Q: Which surface of the target, a bacterial acylphosphatase, does this nanobody cover? Both chains are numbered sequentially, without an antibody numbering scheme.

Target: MRSVKLKIYGKVQGVYFRVHTQENARQLSLNGYVKNCPDGTVEALAEGDDKNVEAFIEWCRKGPIEASVLRVDIHESTVKNYSGFAILRD

Starting binder: EVQLVESGGGLVQPGGSLRLSCAASGRMIGIDFMGWYRQAPGKGRELVAGINLIGKRIGYADSVKGRFTISRDNAKNTLYLQMNSLRPEDTAVYYCAFVKVGRIGGRSLQYEYWGQGTLVTVSS

Folding the sequences together gives this model.
């Protein structure tokens, strides 16, 4: 069981990043959230099986076809037992 | 380990130009990202410009696009930031950062190397 918080830089807002992230996380049975940040980045928290968390990180490095991911910052986090994977709008 | 030293900061009037340099030394194998960040008093550190070496992409913050240019000289292990048409809101300490991503036991690990910072003041 692993939890990571990612900060994703690049052309990542207004390109359906959050919707595709939620879909990928759900297919990987990961819980957490994704949100747009005021500084133009995307923040995602994903918790679940170690291999699936790693696959999620690699997906975020690519991003959806409309996005251009410049950098993904990875921070280890404590498991908080989120229910499902949500898009946060605040 | 990688050691970074910034230089080129100073006091400049609005509309002026500065060129920042970031000299890198140490083991450079595995660097995936090189970038310039800045931090104004009372604000968080923000990415200004970066080079993704894996995807071969260059990106800029919207606030500096068209005015700043990031470049590098691989032979000298040096990262540059050319800053033109400077504005008072560009006043900040500028930091260069290099990021290495490795894998141990199937887990991605991220190593960040930061310089000491160089102050840029844009004031009339």
């Amino acid at each position: 069981m692993r939890s990571v918080k990612l900060k994703i830089y690049g052309k990542v807002q207004g390109v359906y990043f959050r919707v595709h992230t939620q879909e990928n996380a759900r297919q990987l049975s990961l819980n957490g959230y994704v949100k747009n940040c005021p500084d133009g980045t995307v923040e995602a928290l994903a918790e679940g099986d170690d291999k699936n968390v790693e696959a999620f990180i690699e997906w975020c490095r690519k991003g959806p076809i409309e996005a251009s991911v410049l950098r993904v910052d990875i921070h280890e986090s404590t498991v908080k037992n989120y229910s499902g994977f949500a898009i946060l709008r605040d | 380990e990688v050691q970074l030293v910034e230089s080129g900061g100073g006091l400049v009037q609005p509309g002026g130009s500065l060129r920042l340099s970031c000299a890198a030394s140490g083991r450079m194998i595995g660097i995936d990202f090189m970038g310039w960040y800045r931090q104004a008093p009372g604000k968080g550190r923000e990415l200004v410009a970066g080079i993704n070496l894996i995807g071969k992409r260059i990106g800029y913050a919207d606030s500096v696009k068209g005015r700043f240019t990031i470049s590098r000289d691989n032979a000298k292990n040096t990262l540059y930031l050319q800053m033109n048409s400077l504005r008072p809101e560009d006043t900040a300490v500028y930091y260069c950062a290099f990021v290495k991503v490795g894998r141990i036991g199937g887990r991605s690990l991220q190593y960040e190397y930061w310089g000491q910072g160089t102050l840029v003041t844009v004031s009339s």

A: It covers a charged helical face bearing target residues D50, E54, E58 and R61, and the neighbouring strands, chiefly V69 to I74. All structures and binding effects here are computed estimates that experiments would have to confirm.

Q: The first round is S108T in CDR3, where the binder's serine hydrogen-bonds to target E54 through backbone and side chain. How does predicted binding shift, if at all?

A: It shifts upward in the model. T108 keeps those bonds and packs against target I74, probably thanks to its extra methyl group. Elsewhere, binder D32 gains a salt bridge to R61 and Q110 bonds to the V72 backbone, while R103 loses its bridge to E58. This becomes the parent sequence, the design that further replacements build on.

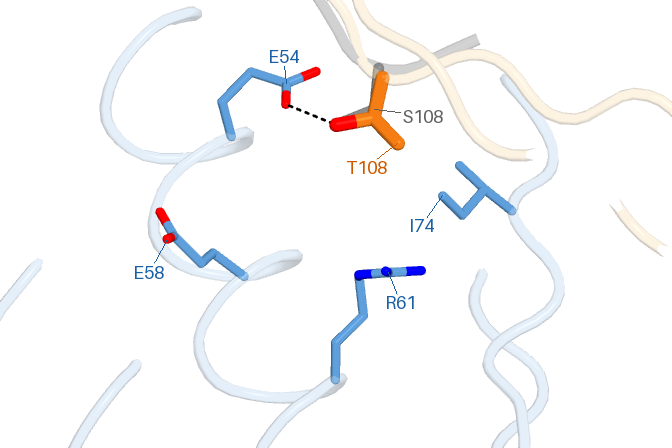
S108T beside target E54, E58, R61 and I74, with the old side chain gray, the new one orange and target residues blue. Each close-up shows one of several predicted models, with close polar atoms joined by dashes; some don't hold up in repeat predictions, and the text doesn't count them.

Q: Binder L53 and G55 in CDR2 make no lasting target contact. True or false: L53V+G55R would boost predicted affinity.

A: True, computed affinity goes up. V53 still makes no contact, while R55 lies against target K62, despite the like charge of nearby R61. That added packing may be the reason, though neither replacement is tried alone. Both are kept.

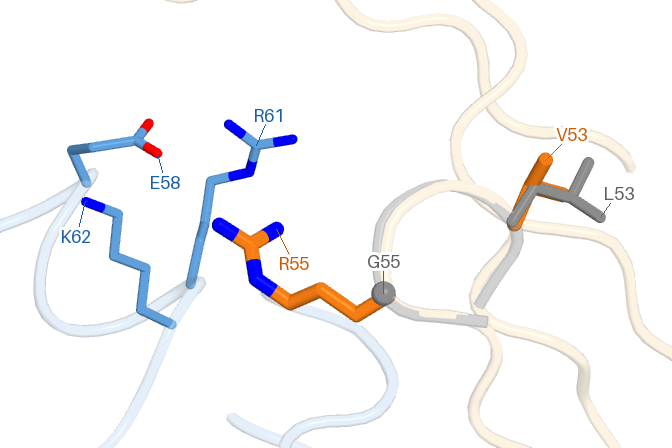
L53V+G55R with target E58, R61 and K62.

Q: Binder D32 in CDR1 pairs with target R61, and T108 holds E54 and I74. Is D32N+T108I predicted to bind worse than the parent sequence?

A: Yes, it is modelled as worse, and is dropped. Neutral N32 only grazes R61. I108 adds packing on target I57 and E58 but has no hydroxyl for E54, and binder Q110 loses its bond to the I74 backbone. The lost polar contacts plausibly outweigh the new packing.

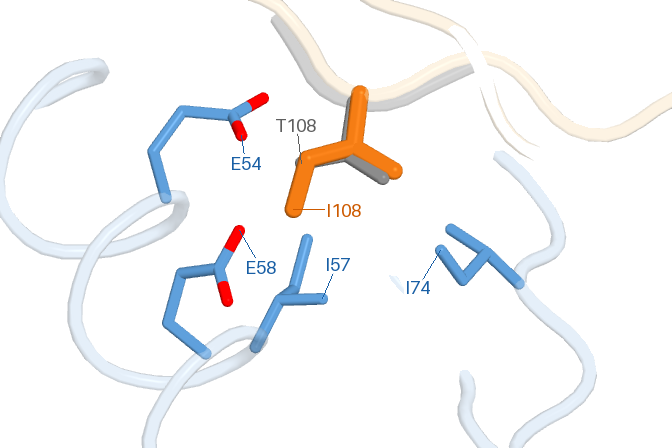
T108I among target E54, I57, E58 and I74.

Q: Binder G59 in CDR2 brushes target L70, while Q110 in CDR3 bonds to the backbone of V72 and I74 and rests on I74. Does G59A+Q110N cost any predicted binding?

A: Yes, a great deal is predicted to be lost. A59 packs on L70, but N110 keeps only the V72 bond. Asparagine may be too short to span this stretch of strand, although A59 could share the blame. The parent sequence stays.

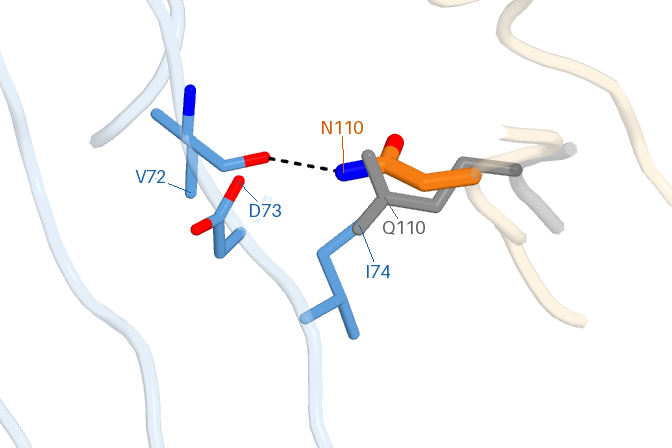
Q110N next to target V72, D73 and I74.

Q: Binder R55 lies on target K62, G59 skims L70, and V101 in CDR3 skims R61. Would you expect R55L+G59E+V101F to loosen the hold?

A: Yes, the predicted hold loosens sharply, and the variant is discarded. It has no reliable modelled placement, so contacts cannot explain the result. A glutamate crowded against hydrophobic L70 is one possibility.

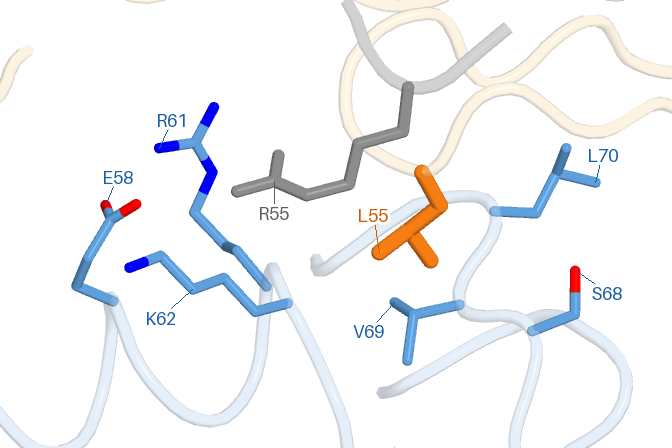
R55L laid onto the earlier design's pose, with target E58, R61, K62, S68, V69 and L70.

Q: Binder I54 and K56 in CDR2 have no stable contact with the target. Is I54V+K56D expected to keep, gain or lose binding?

A: It is likely to keep about the same binding. Neither new residue engages the target, which may explain why even a charge reversal is tolerated. Binder N52 adds a bond to the V69 backbone, but the parent sequence is unchanged.

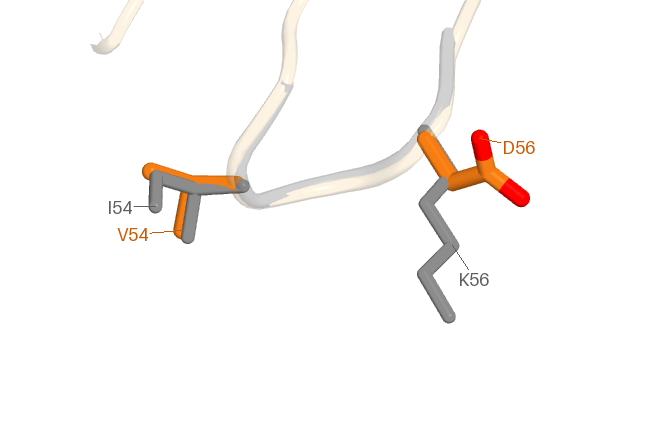
I54V+K56D, with no target residue near enough to draw.

Q: Binder N52 in CDR2 packs on target L70 and hydrogen-bonds to its backbone, and G106 in CDR3 lightly meets E54. How does modelled binding shift with N52L+G106H?

A: The prediction shifts far downward, and no dependable bound structure emerges. Leucine cannot make the amide's hydrogen bond, and histidine may not fit where glycine does, but this pair cannot separate those ideas. Neither is kept.

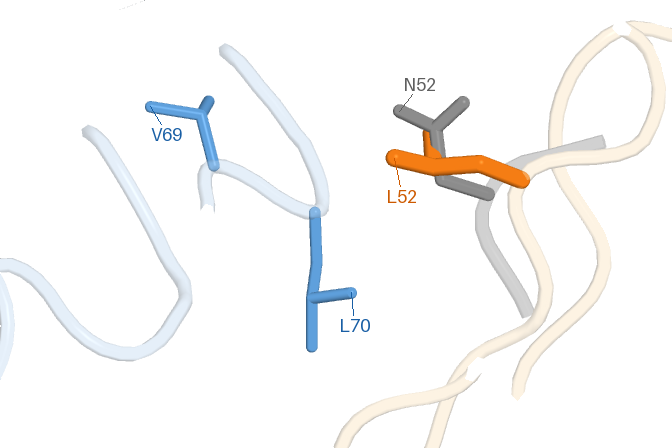
N52L beside target V69 and L70.

Q: In CDR3, V99 grazes target R71, V101 grazes R61, and E112 forms a salt bridge with R71 close to acidic D73. True or false: V99S+V101L+E112F would raise computed affinity.

A: False; predicted affinity falls steeply, so the parent sequence stands. S99 loses contact, L101 still only grazes R61, and F112 lies on R71 with no charge to pair with it. Binder T108 and Q110 also stop packing on I74. The missing salt bridge is a likely contributor.

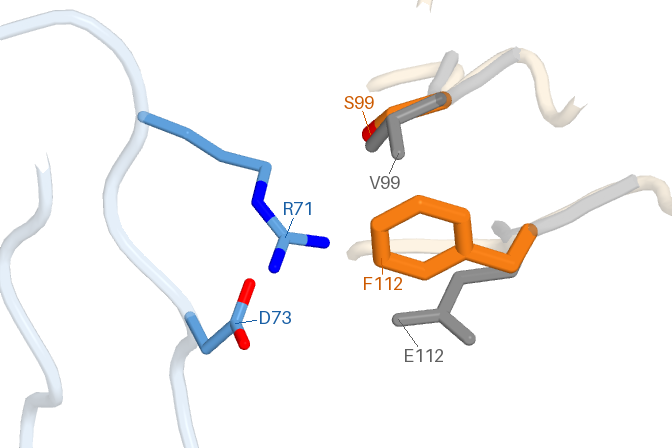
V99S and E112F near target R71 and D73.

Q: Binder N52 bonds to the L70 backbone, R57 in CDR2 bonds to the K62 and V69 backbones and packs on S68, and V101 is just within reach of R61. Is N52S+R57H+V101D a weaker binder in the model?

A: Yes, it is predicted to be weaker, and is set aside. S52 and H57 keep their packing but lose the backbone bonds. D101 pairs with target R61 while binder D32 lets go of it, so the new salt bridge seems a mere exchange that cannot offset those losses.

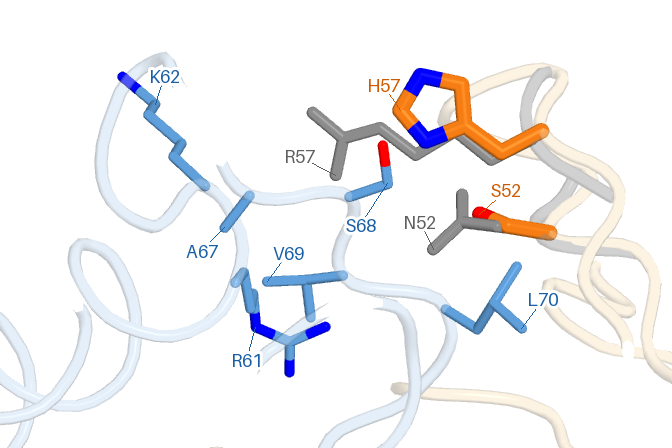
N52S and R57H with target R61, K62 and A67 to L70.

Q: With binder D32 bridging to target R61, and R57 on S68 and the K62 and V69 backbones, does D32E+R57F cost anything in predicted binding?

A: No, it is computed to gain binding, and becomes the parent sequence. E32 keeps the salt bridge. F57 packs on S68 without arginine's hydrogen bonds, and binder N52 now bonds to the V69 backbone. A longer acid, or less positive charge near R61 and K62, could each be helping.

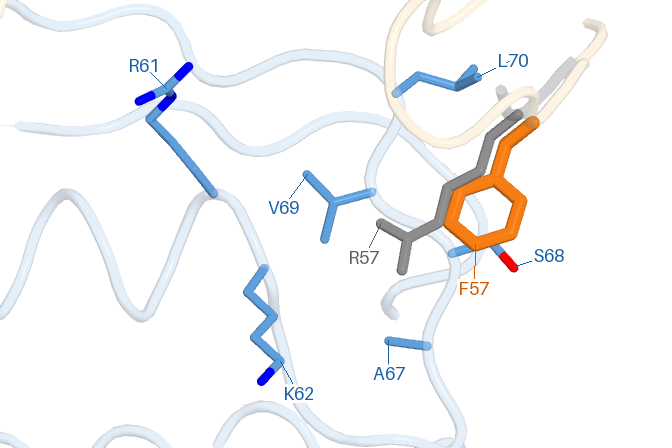
R57F with target R61, K62 and A67 to L70.

Q: Binder F57 rests on target S68, and R107 in CDR3 pairs with D50 while lying against R2. Would you expect F57Y+R107S to loosen the grip?

A: Yes, it loosens in the prediction, so neither is adopted. Y57 still packs on S68, but S107 only brushes R2 and E54. Losing the D50 salt bridge and arginine's long reach is the more apparent cause.

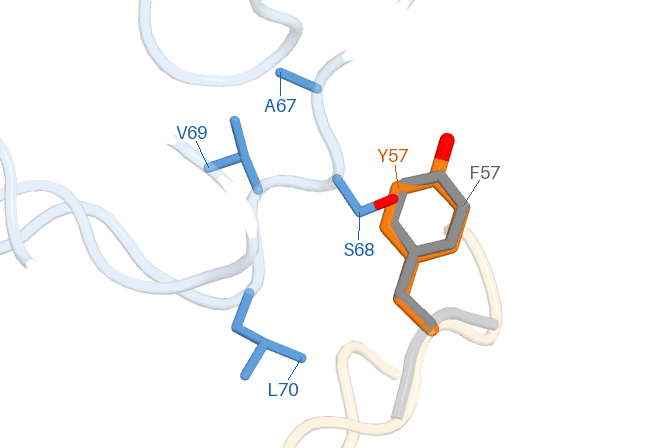
F57Y beside target A67, S68, V69 and L70.

Q: Binder M28 in CDR1 and I104 in CDR3 form no persistent target contacts. Should M28L+I104E keep, gain or lose modelled binding?

A: It is expected to keep roughly what it has, presumably because L28 and E104 also stay off the target. The parent sequence remains.

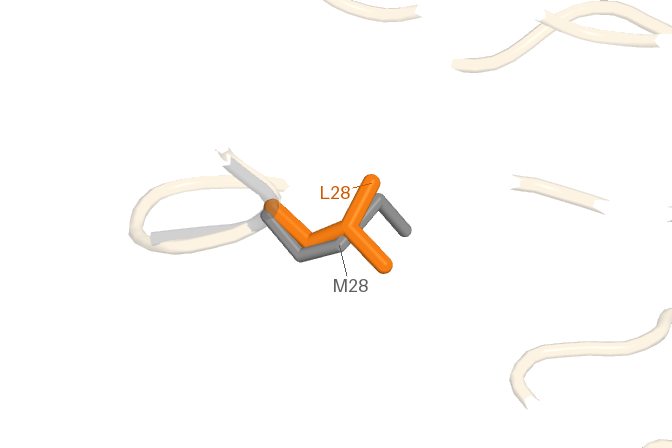
M28L, with no target residue within drawing range.

Q: Binder F33 in CDR1 packs on target L70 and R71, and V101 touches R61 only lightly. Which way, if any, does predicted binding move with F33D+V101F?

A: Strongly downward in the model, and the pair is dropped. D33 touches R71 but leaves L70. F101 packs on R61 and I74, while binder T108 and Q110 lose their packing on I74, though Q110 gains a bond to D73. Uncovering L70 and crowding the CDR3 contacts may both hurt.

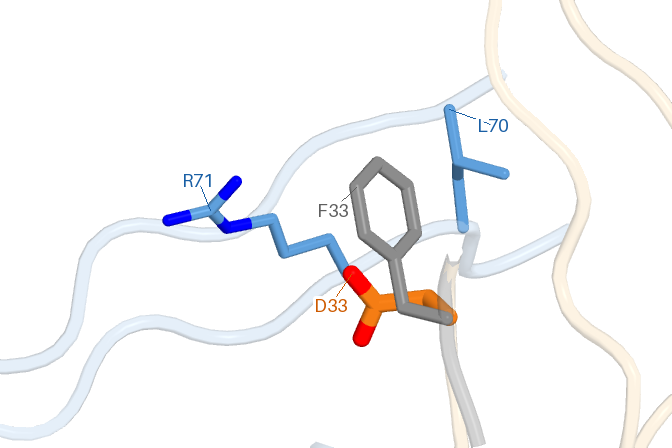
F33D against target L70 and R71.

Q: Binder G50 in CDR2 sits at the edge of target L70, and E112 pairs with R71. True or false: G50W+E112Q would boost modelled affinity.

A: False; predicted affinity drops heavily, and the model cannot place the binder with confidence. Tryptophan may be too large for that space, and glutamine lacks the charge for R71, but these are inferences without contacts to support them. Neither carries forward.

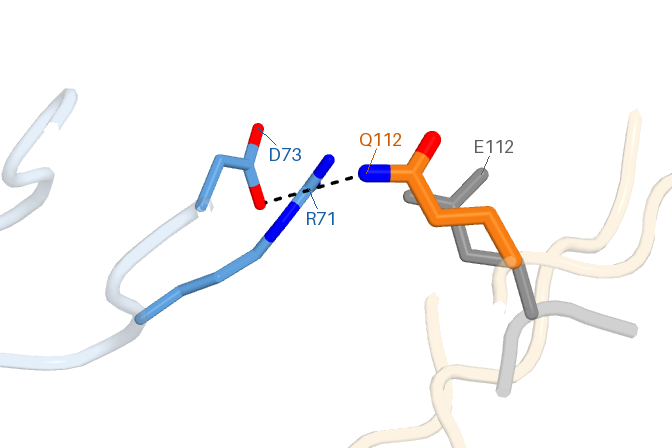
E112Q near target R71 and D73.

Q: Binder N52 now bonds to the backbones of V69 and L70 and packs on L70. Is N52L alone predicted to bind worse than the parent sequence?

A: Yes, the prediction is far worse, and it is rejected. L52 still packs on L70, but the backbone bonds vanish, as does binder Q110's bond to I74. With the replacement isolated, asparagine's amide looks important, consistent with the earlier leucine and serine variants.

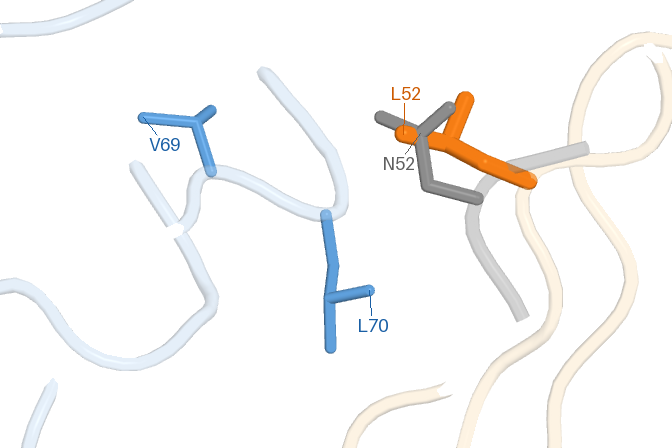
N52L with target V69 and L70.

Q: Binder K56 in CDR2 and G102 in CDR3 stay clear of the target, while R103 in CDR3 pairs with E54. Does K56D+G102Y+R103K cost any computed binding?

A: No, it is predicted to gain, and all three are kept. D56 and Y102 make no lasting contact, and K103 pairs with E58 instead. That switch may suit the acidic helix, but the contacts do not settle which replacement helps.

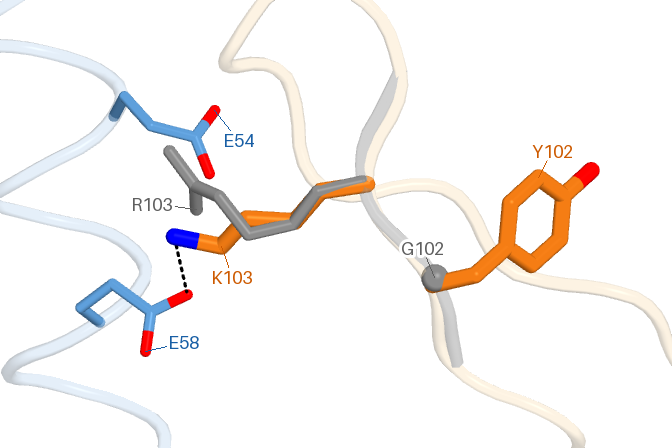
G102Y and R103K near target E54 and E58.

Q: Which design is best overall?

A: The one just described, carrying D32E+L53V+G55R+K56D+R57F+G102Y+R103K+S108T. It is predicted to bind far better than the starting binder, with a confidently modelled interface.

Final binder: EVQLVESGGGLVQPGGSLRLSCAASGRMIGIEFMGWYRQAPGKGRELVAGINVIRDFIGYADSVKGRFTISRDNAKNTLYLQMNSLRPEDTAVYYCAFVKVYKIGGRTLQYEYWGQGTLVTVSS

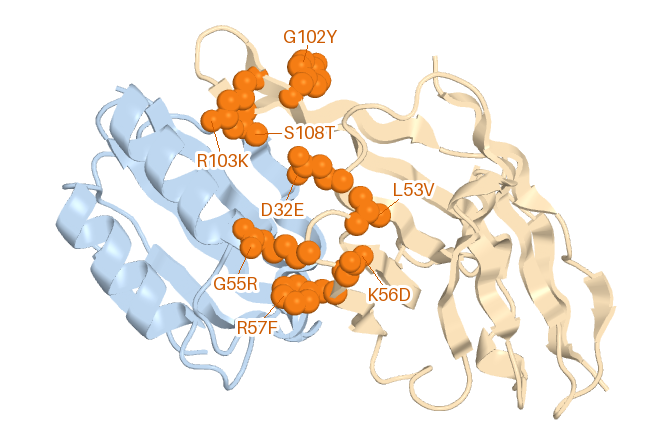
The whole final complex, with the target pale blue, the binder pale orange and side chains that differ from the start as orange spheres.

Q: What does this target want from a binder?

A: Along the strand, the predictions favor side chains that hydrogen-bond to the target's backbone: binder N52 at V69 and L70, and Q110 at V72 and I74. Around them, aromatic F33 covers L70 and R71 and F57 rests on S68, while the unchanged framework residues Y37 and L47 meet R71 and Y9.

They also favor matched charges, with acids at binder 32 and 112 for target R61 and R71, and bases at 103 and 107 for the helix's E54 or E58 and D50. Threonine at 108 offers both a hydroxyl for the helix and a methyl for I74, and R55 adds packing on K62.

The clearest thing to avoid is leucine at binder 52. With less certainty, since these replacements come in groups, the predictions disfavor removing those paired charges, shortening Q110, putting an acid at 33, or adding bulk at 50, 59, 101 or 106. Positions 28, 54, 56 and 104 appear tolerant.